A tyrosine on a β-strand was the only aromatic residue at the site studied here, on a Rieske (2Fe-2S) protein from Flavobacteriaceae. Aliphatic, amide and acidic side chains made up most of the surface around it.

Target sequence: MNFRFQLNLNLPEYNDLQFPGNSYATYNHGVRGVVIYNINNQQYAAFELSDPNHPPSSCSGMTVNGVIASCGCDDNEYNVITGELVDGEGEYTMQPYRVQRSGDLLEVFN

Starting minibinder, 75 residues: DEEEKKLKKLLKEMKEIYKEMKKEGKKISASKAIVKFQGEINKINPEIGVKIAELIAENSPEATEEVIDLVEENI

Backbone model:
Amino acid sequence: MNFRFQLNLNLPEYNDLQFPGNSYATYNHGVRGVVIYNINNQQYAAFELSDPNHPPSSCSGMTVNGVIASCGCDDNEYNVITGELVDGEGEYTMQPYRVQRSGDLLEVFN
Amino acid sequence: DEEEKKLKKLLKEMKEIYKEMKKEGKKISASKAIVKFQGEINKINPEIGVKIAELIAENSPEATEEVIDLVEENI
């Protein structure tokens, strides 16, 4: 509900988001973290890293490798472009967040 | 050359997955394969990779035939 944060893409930690096809995961925001994916420098996707098909727990925060987010509790895997399940079991997709880019500043919010 | 060789190898692998999906109606999940294919293509040729990512974002990872056609047109 009151979810909003910003990333300065000129800082070394976030600079990969200047390049399409790259993702960045932060665990300081959201329920269990947020992954952001650069589609084409104008469109970005962002998703909650809490596995939508698993109750929140110490293992349900997903890790990201390339374009796949994986749950630590089970075999669920999601793509970070659309948030859809690509392996495992579940009826829900990842919770999306909105992204706006202004110059070299990304704003992520719900 | 080396880039074209890598792209053709990946395309061949993806076509085999698509052929199997069509052949018997088996529920082979192409979604994971197409998303991984986009990632591998993007490492080799980011311009093609971006076009694939845009297709996936607009149409879901189920747009396998469209992705294959796009890569063939750009090799």
């Amino acid at each position: 509900m009151n979810f909003r944060f910003q990333l300065n893409l000129n800082l070394p930690e976030y600079n990969d988001l200047q390049f399409p096809g790259n993702s960045y995961a932060t665990y300081n925001h959201g329920v269990r973290g947020v992954v952001i994916y650069n589609i084409n420098n104008q469109q970005y996707a962002a998703f909650e890293l809490s596995d939508p098909n698993h109750p929140p727990s110490s293992c349900s925060g997903m890790t990201v490798n390339g374009v796949i987010a994986s749950c630590g509790c089970d075999d669920n895997e999601y793509n970070v472009i659309t948030g859809e399940l690509v392996d495992g079991e579940g009826e829900y997709t990842m919770q999306p967040y909105r992204v706006q880019r202004s110059g070299d500043l990304l704003e992520v919010f719900n | 050359d080396e880039e074209e060789k890598k792209l053709k190898k990946l395309l061949k692998e993806m076509k085999e997955i698509y052929k199997e999906m069509k052949k018997e109606g088996k529920k082979i999940s192409a979604s994971k394969a197409i998303v991984k294919f986009q990632g591998e293509i993007n490492k080799i040729n980011p311009e093609i990779g971006v076009k694939i990512a845009e297709l996936i974002a607009e149409n879901s990872p189920e747009a396998t035939e469209e992705v294959i056609d796009l890569v063939e047109e750009n090799i």

The binder met the target mainly through its second and third helices, and all mutations were in the binder. Every structure and binding effect described here was computed, and none has been confirmed by experiment.

The first variant was K32L+Q38R, both in helix 2. K32 had formed salt bridges with target E77 and D87 and lain against V86, while Q38 hydrogen-bonded to target Y37. This variant was predicted to bind far more loosely than the starting design. L32 kept only the V86 contact, and R38 merely grazed the target. The lost polar pairings were the likely cause.

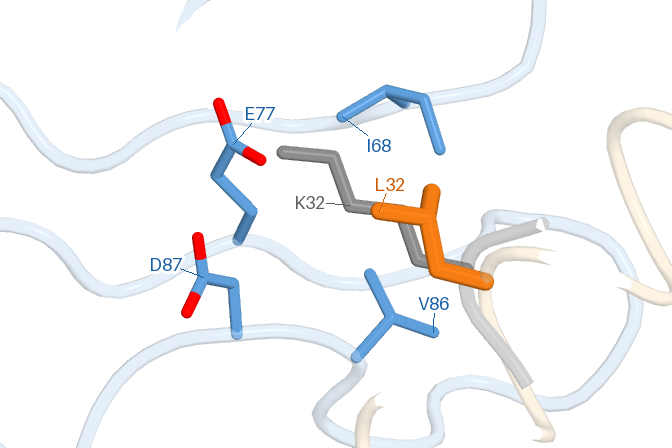
K32L near target I68, E77, V86 and D87, with the old side chain gray, the new one orange and target residues blue. Only one of the repeated predictions is pictured each time, with dashes for its possible hydrogen bonds; a bond that most other predictions lack is treated as absent in the text.

E54K+A57Q altered helix 3, where E54 hydrogen-bonded to target N40 and A57 skimmed I39, I81 and T82. The pair was predicted to weaken binding greatly, and no reliable bound structure emerged. Lysine cannot accept a hydrogen bond as glutamate can, and glutamine may have crowded position 57.

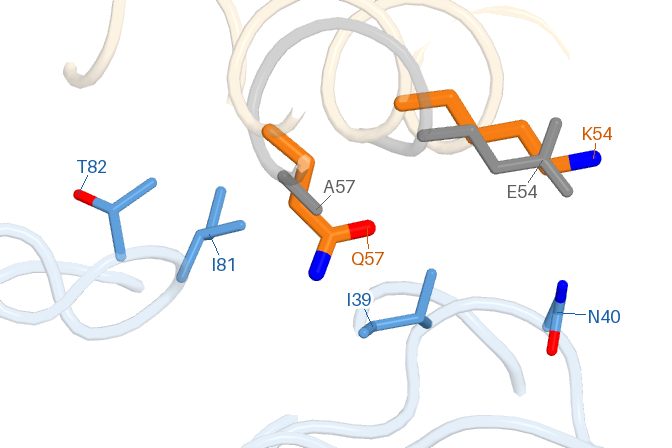
E54K+A57Q near target I39, N40, I81 and T82.

Q38H+A57V+E65D changed the partner of target Y37, the alanine near I39 and a glutamate with no stable target contact. Modelled binding after these mutations was reduced. H38 still bonded to Y37 and V57 rested against I39, so the contacts did not explain the decline.

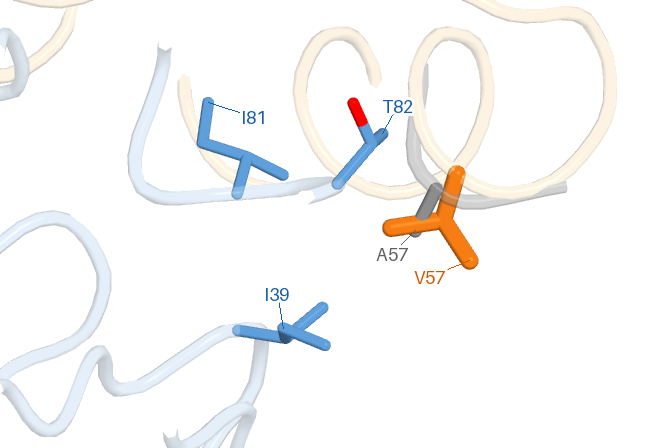
A57V near target I39, I81 and T82.

N42Q+S60L replaced residues that hydrogen-bonded to the backbone of target P20 and to E84, respectively. The resulting binder was expected to hold the target more loosely. Q42 preserved the backbone bond, whereas L60 lay against T82 and E84 without bonding. Leaving that carboxylate beside a nonpolar side chain may have been costly.

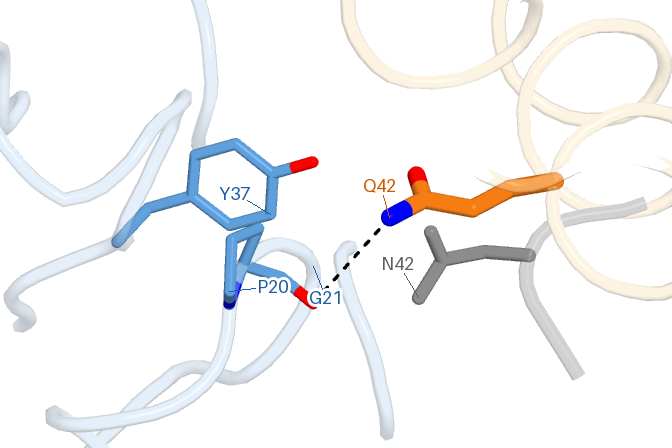
N42Q near target P20, G21 and Y37.

In V35I+T64L, the original valine sat against target V67 and N79, and the threonine had no lasting contact. These mutations weakened predicted binding. I35 additionally reached I81 and L64 stayed off the target, but binder S60 lost its bond to E84, perhaps through a small shift in the fit.

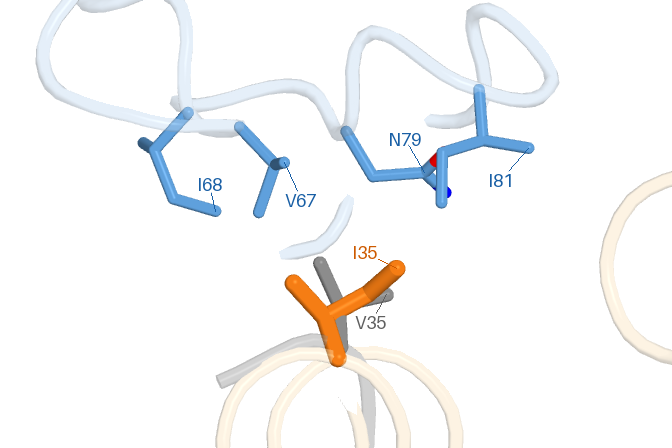
V35I near target V67, I68, N79 and I81.

K32L+V35D+E54Q changed the salt-bridging lysine, the valine against target V67 and the partner of target N40. Computed binding fell sharply, and the complex could not be modelled with confidence. Besides removing the lysine's charge, the variant put a carboxylate at a nonpolar contact, which is usually unfavorable.

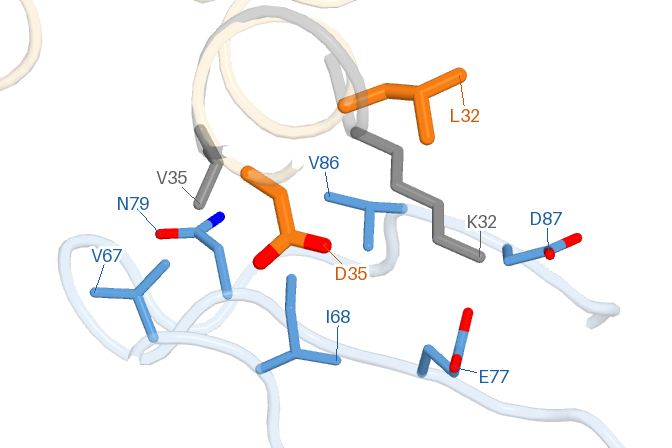
K32L and V35D laid onto the earlier design's pose, near target V67, E77, N79, V86 and D87.

Q38K+N42M+A57N replaced the amides bonded to target Y37 and the P20 backbone, along with the alanine near I39. The variant was predicted to bind much more loosely and had no dependable pose. Methionine cannot donate a side-chain hydrogen bond to a backbone carbonyl, which may have contributed.

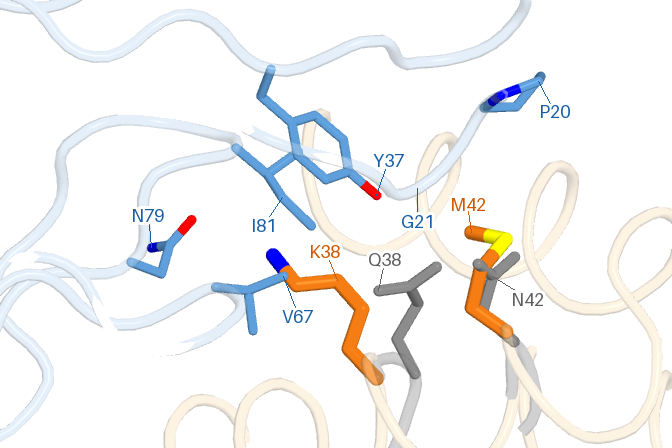
Q38K and N42M laid onto the earlier design's pose, near target P20, G21 and Y37.

M21L+I28L involved residues in helices 1 and 2, neither in steady contact with the target. The pair was predicted to improve binding, and it replaced the starting design as the current lead. L21 remained off the interface, while L28 settled against target L85, V86 and D87. Leucine branches farther from the backbone than isoleucine and probably fitted this loop better, although M21L may also have helped.

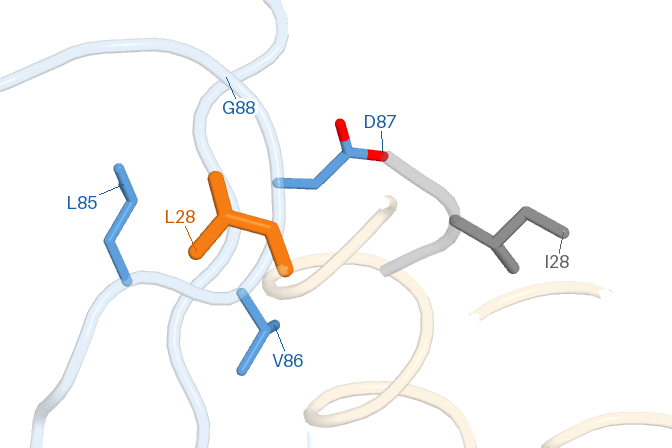
I28L near target L85, V86, D87 and G88, with the old binder laid onto the new pose.

L28M+E54Y+I56L changed that leucine, the partner of target N40 and an isoleucine resting on target I81. Predicted binding dropped far below that of the current lead, with no trustworthy structure. The other two mutations being conservative, the exchange of a carboxylate for a bulky ring was a plausible cause.

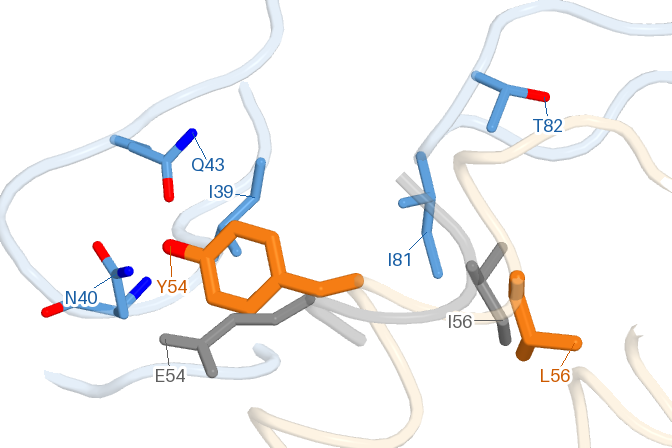
E54Y and I56L laid onto the earlier design's pose, near target I39, N40, I81 and T82.

K32M+V35I+N42R altered helix 2 where it met target E77 and D87, V67 and N79, and the P20 backbone. This binder was computed to bind far more loosely. M32 touched I68 and V86 without salt bridges, I35 kept the valine's contacts, and R42 lay against G21 without the backbone bond. Binder N59 contacted T82 and took over from S60 in bonding to E84. The new packing apparently could not replace the lost polar interactions.

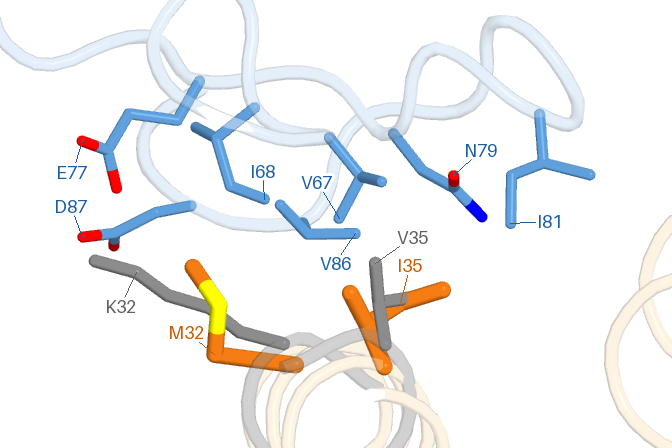
K32M and V35I near target V67, I68, E77, N79, V86 and D87.

S31I+E54L+I56E replaced a serine now only brushing target V86, the partner of N40 and the isoleucine on I81. Together they greatly weakened predicted binding. I31 gained little, L54 lay against I39 instead of bonding to N40, and E56 scarcely reached the target. Binder K32 and K36 gained contact with I68, but S60 lost its E84 bond. Reversing the polarity of positions 54 and 56 probably mismatched both with their partners.

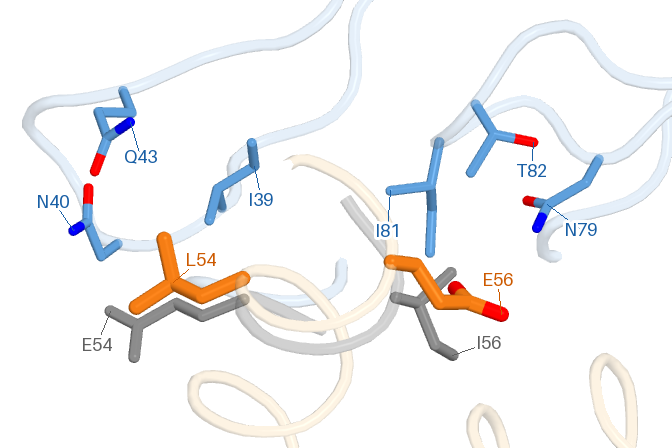
E54L and I56E near target I39, N40, N79, I81 and T82.

L28E+Q38S changed the leucine on the target's L85–D87 loop and the partner of Y37. Modelled binding was reduced. E28 only grazed V86 and G88, and S38 only I81. Glutamate probably suited a partly greasy, partly acidic loop poorly, and serine seemed too short to reach Y37.

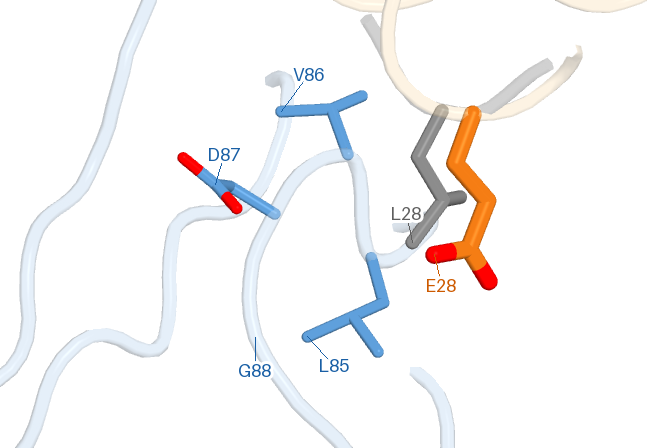
L28E near target L85, V86, D87 and G88.

S31F+K36L+E40K replaced helix 2 residues that lightly touched target V86, lightly touched I68 and made no steady contact, respectively. The variant was predicted to bind more tightly and became the current lead. F31 now packed against V86 and L36 against I68, while K40 stayed off the target. The added nonpolar contact probably outweighed the loss of the salt bridge from binder K32 to D87; the bridge to E77 survived.

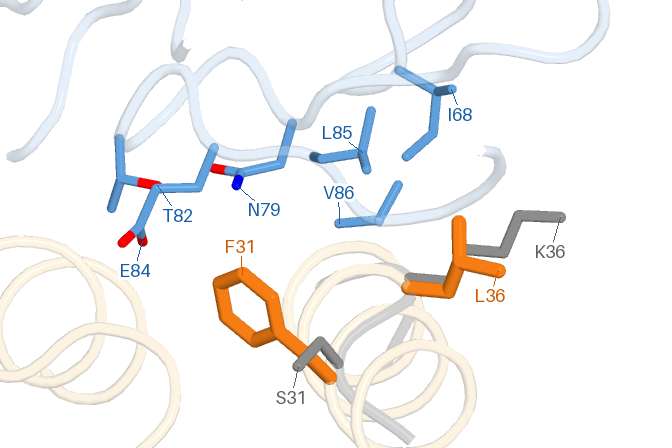
S31F and K36L near target I68, N79, E84 and V86.

K32R+V50F+E54W changed the partner of target E77, a valine against P20 and N40, and the glutamate bonded to N40. The combination was expected to weaken binding severely and yielded no credible pose. Two large rings may have overcrowded the area around N40, and the effect of the arginine could not be separated.

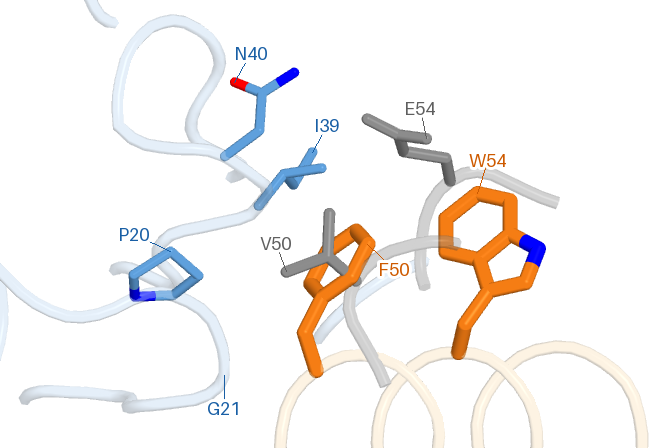
V50F and E54W near target P20, G21, I39 and N40.

K32E+E54R+I56T altered the partners of target E77, N40 and I81. Computed binding was greatly reduced, again without a reliable complex. In the earlier pose, E32 would have faced the like charges of E77 and D87, and threonine would have offered I81 less nonpolar surface.

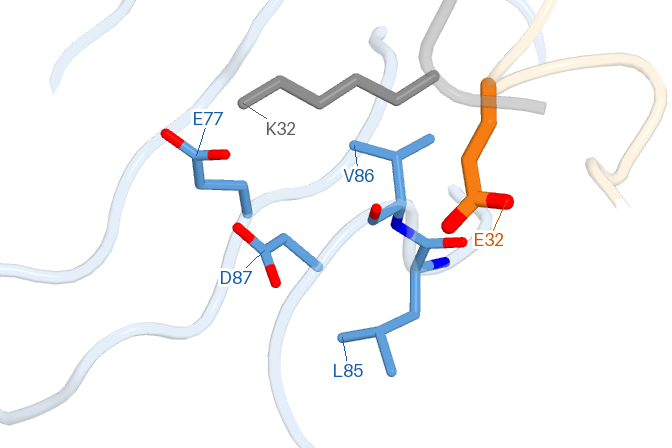
K32E laid onto the earlier design's pose, near target E77, L85, V86 and D87.

L28S+K32G shortened the leucine on target L85–D87 and the lysine that met E77 and V86. The binder was predicted to hold the target far more loosely. Both new residues made only glancing contact, although binder F31 reached E84. The lost packing and salt bridge probably mattered, and glycine may also have destabilized helix 2.

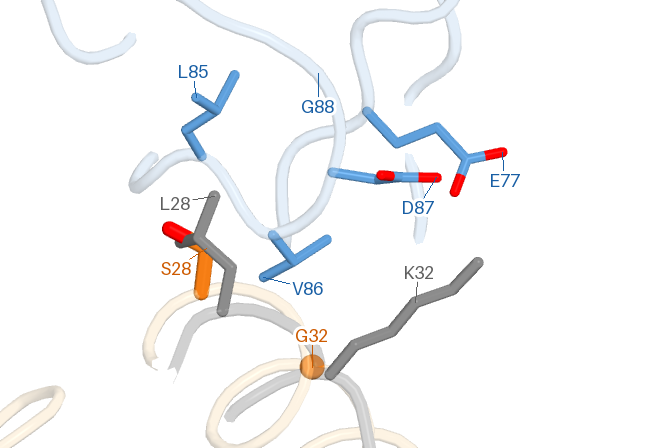
L28S+K32G near target E77, L85, V86 and D87.

S60G+P61E+T64S changed the loop and the start of helix 4. S60 had hydrogen-bonded to target E84, P61 had brushed it, and T64 had no steady contact. These mutations improved predicted binding and were carried forward. G60 only skimmed T82 and E84 and S64 stayed off the target, but E61 made a backbone hydrogen bond to E84. Binder F31 also packed against E84, and A57 against I39. Replacing proline supplied a backbone NH, which, perhaps aided by glycine's flexibility, likely compensated for the serine.

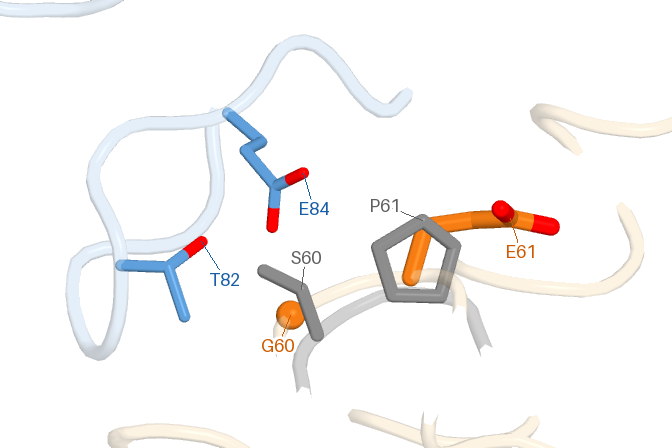
S60G and P61E near target T82 and E84.

This variant was the best overall, with a confidently modelled interface and far stronger predicted binding than the start. It carried M21L+I28L+S31F+K36L+E40K+S60G+P61E+T64S.

Final sequence: DEEEKKLKKLLKEMKEIYKELKKEGKKLSAFKAIVLFQGKINKINPEIGVKIAELIAENGEEASEEVIDLVEENI

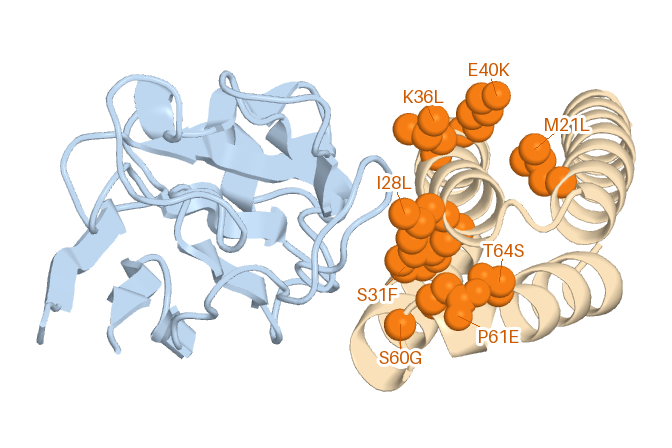
The final complex, with the target pale blue, the binder pale orange and side chains that differ from the start shown as orange spheres.

Because no mutation was tested alone, the preferences of individual positions remained inferences. The predictions favored nonpolar side chains along helix 2: binder L28 on target L85–D87, F31 on N79, E84 and V86, V35 on N79, and L36 on I68. In helix 3 they favored keeping V50 against target P20 and N40, I56 against I81, and small alanines at 53 and 57 against Y37 and I39.

The favored polar contacts ran from binder K32 to target E77, Q38 to Y37, N42 to the P20 backbone, E54 to N40, and the backbone of residue 61, following a glycine, to E84. Every variant that replaced K32 or E54 was predicted to bind far more weakly, even with a similar side chain. The predictions also argued against acidic residues at 28, 35 and 56, extra bulk at 50 and 57, and giving up a hydrogen bond or salt bridge by putting a nonpolar side chain in its place.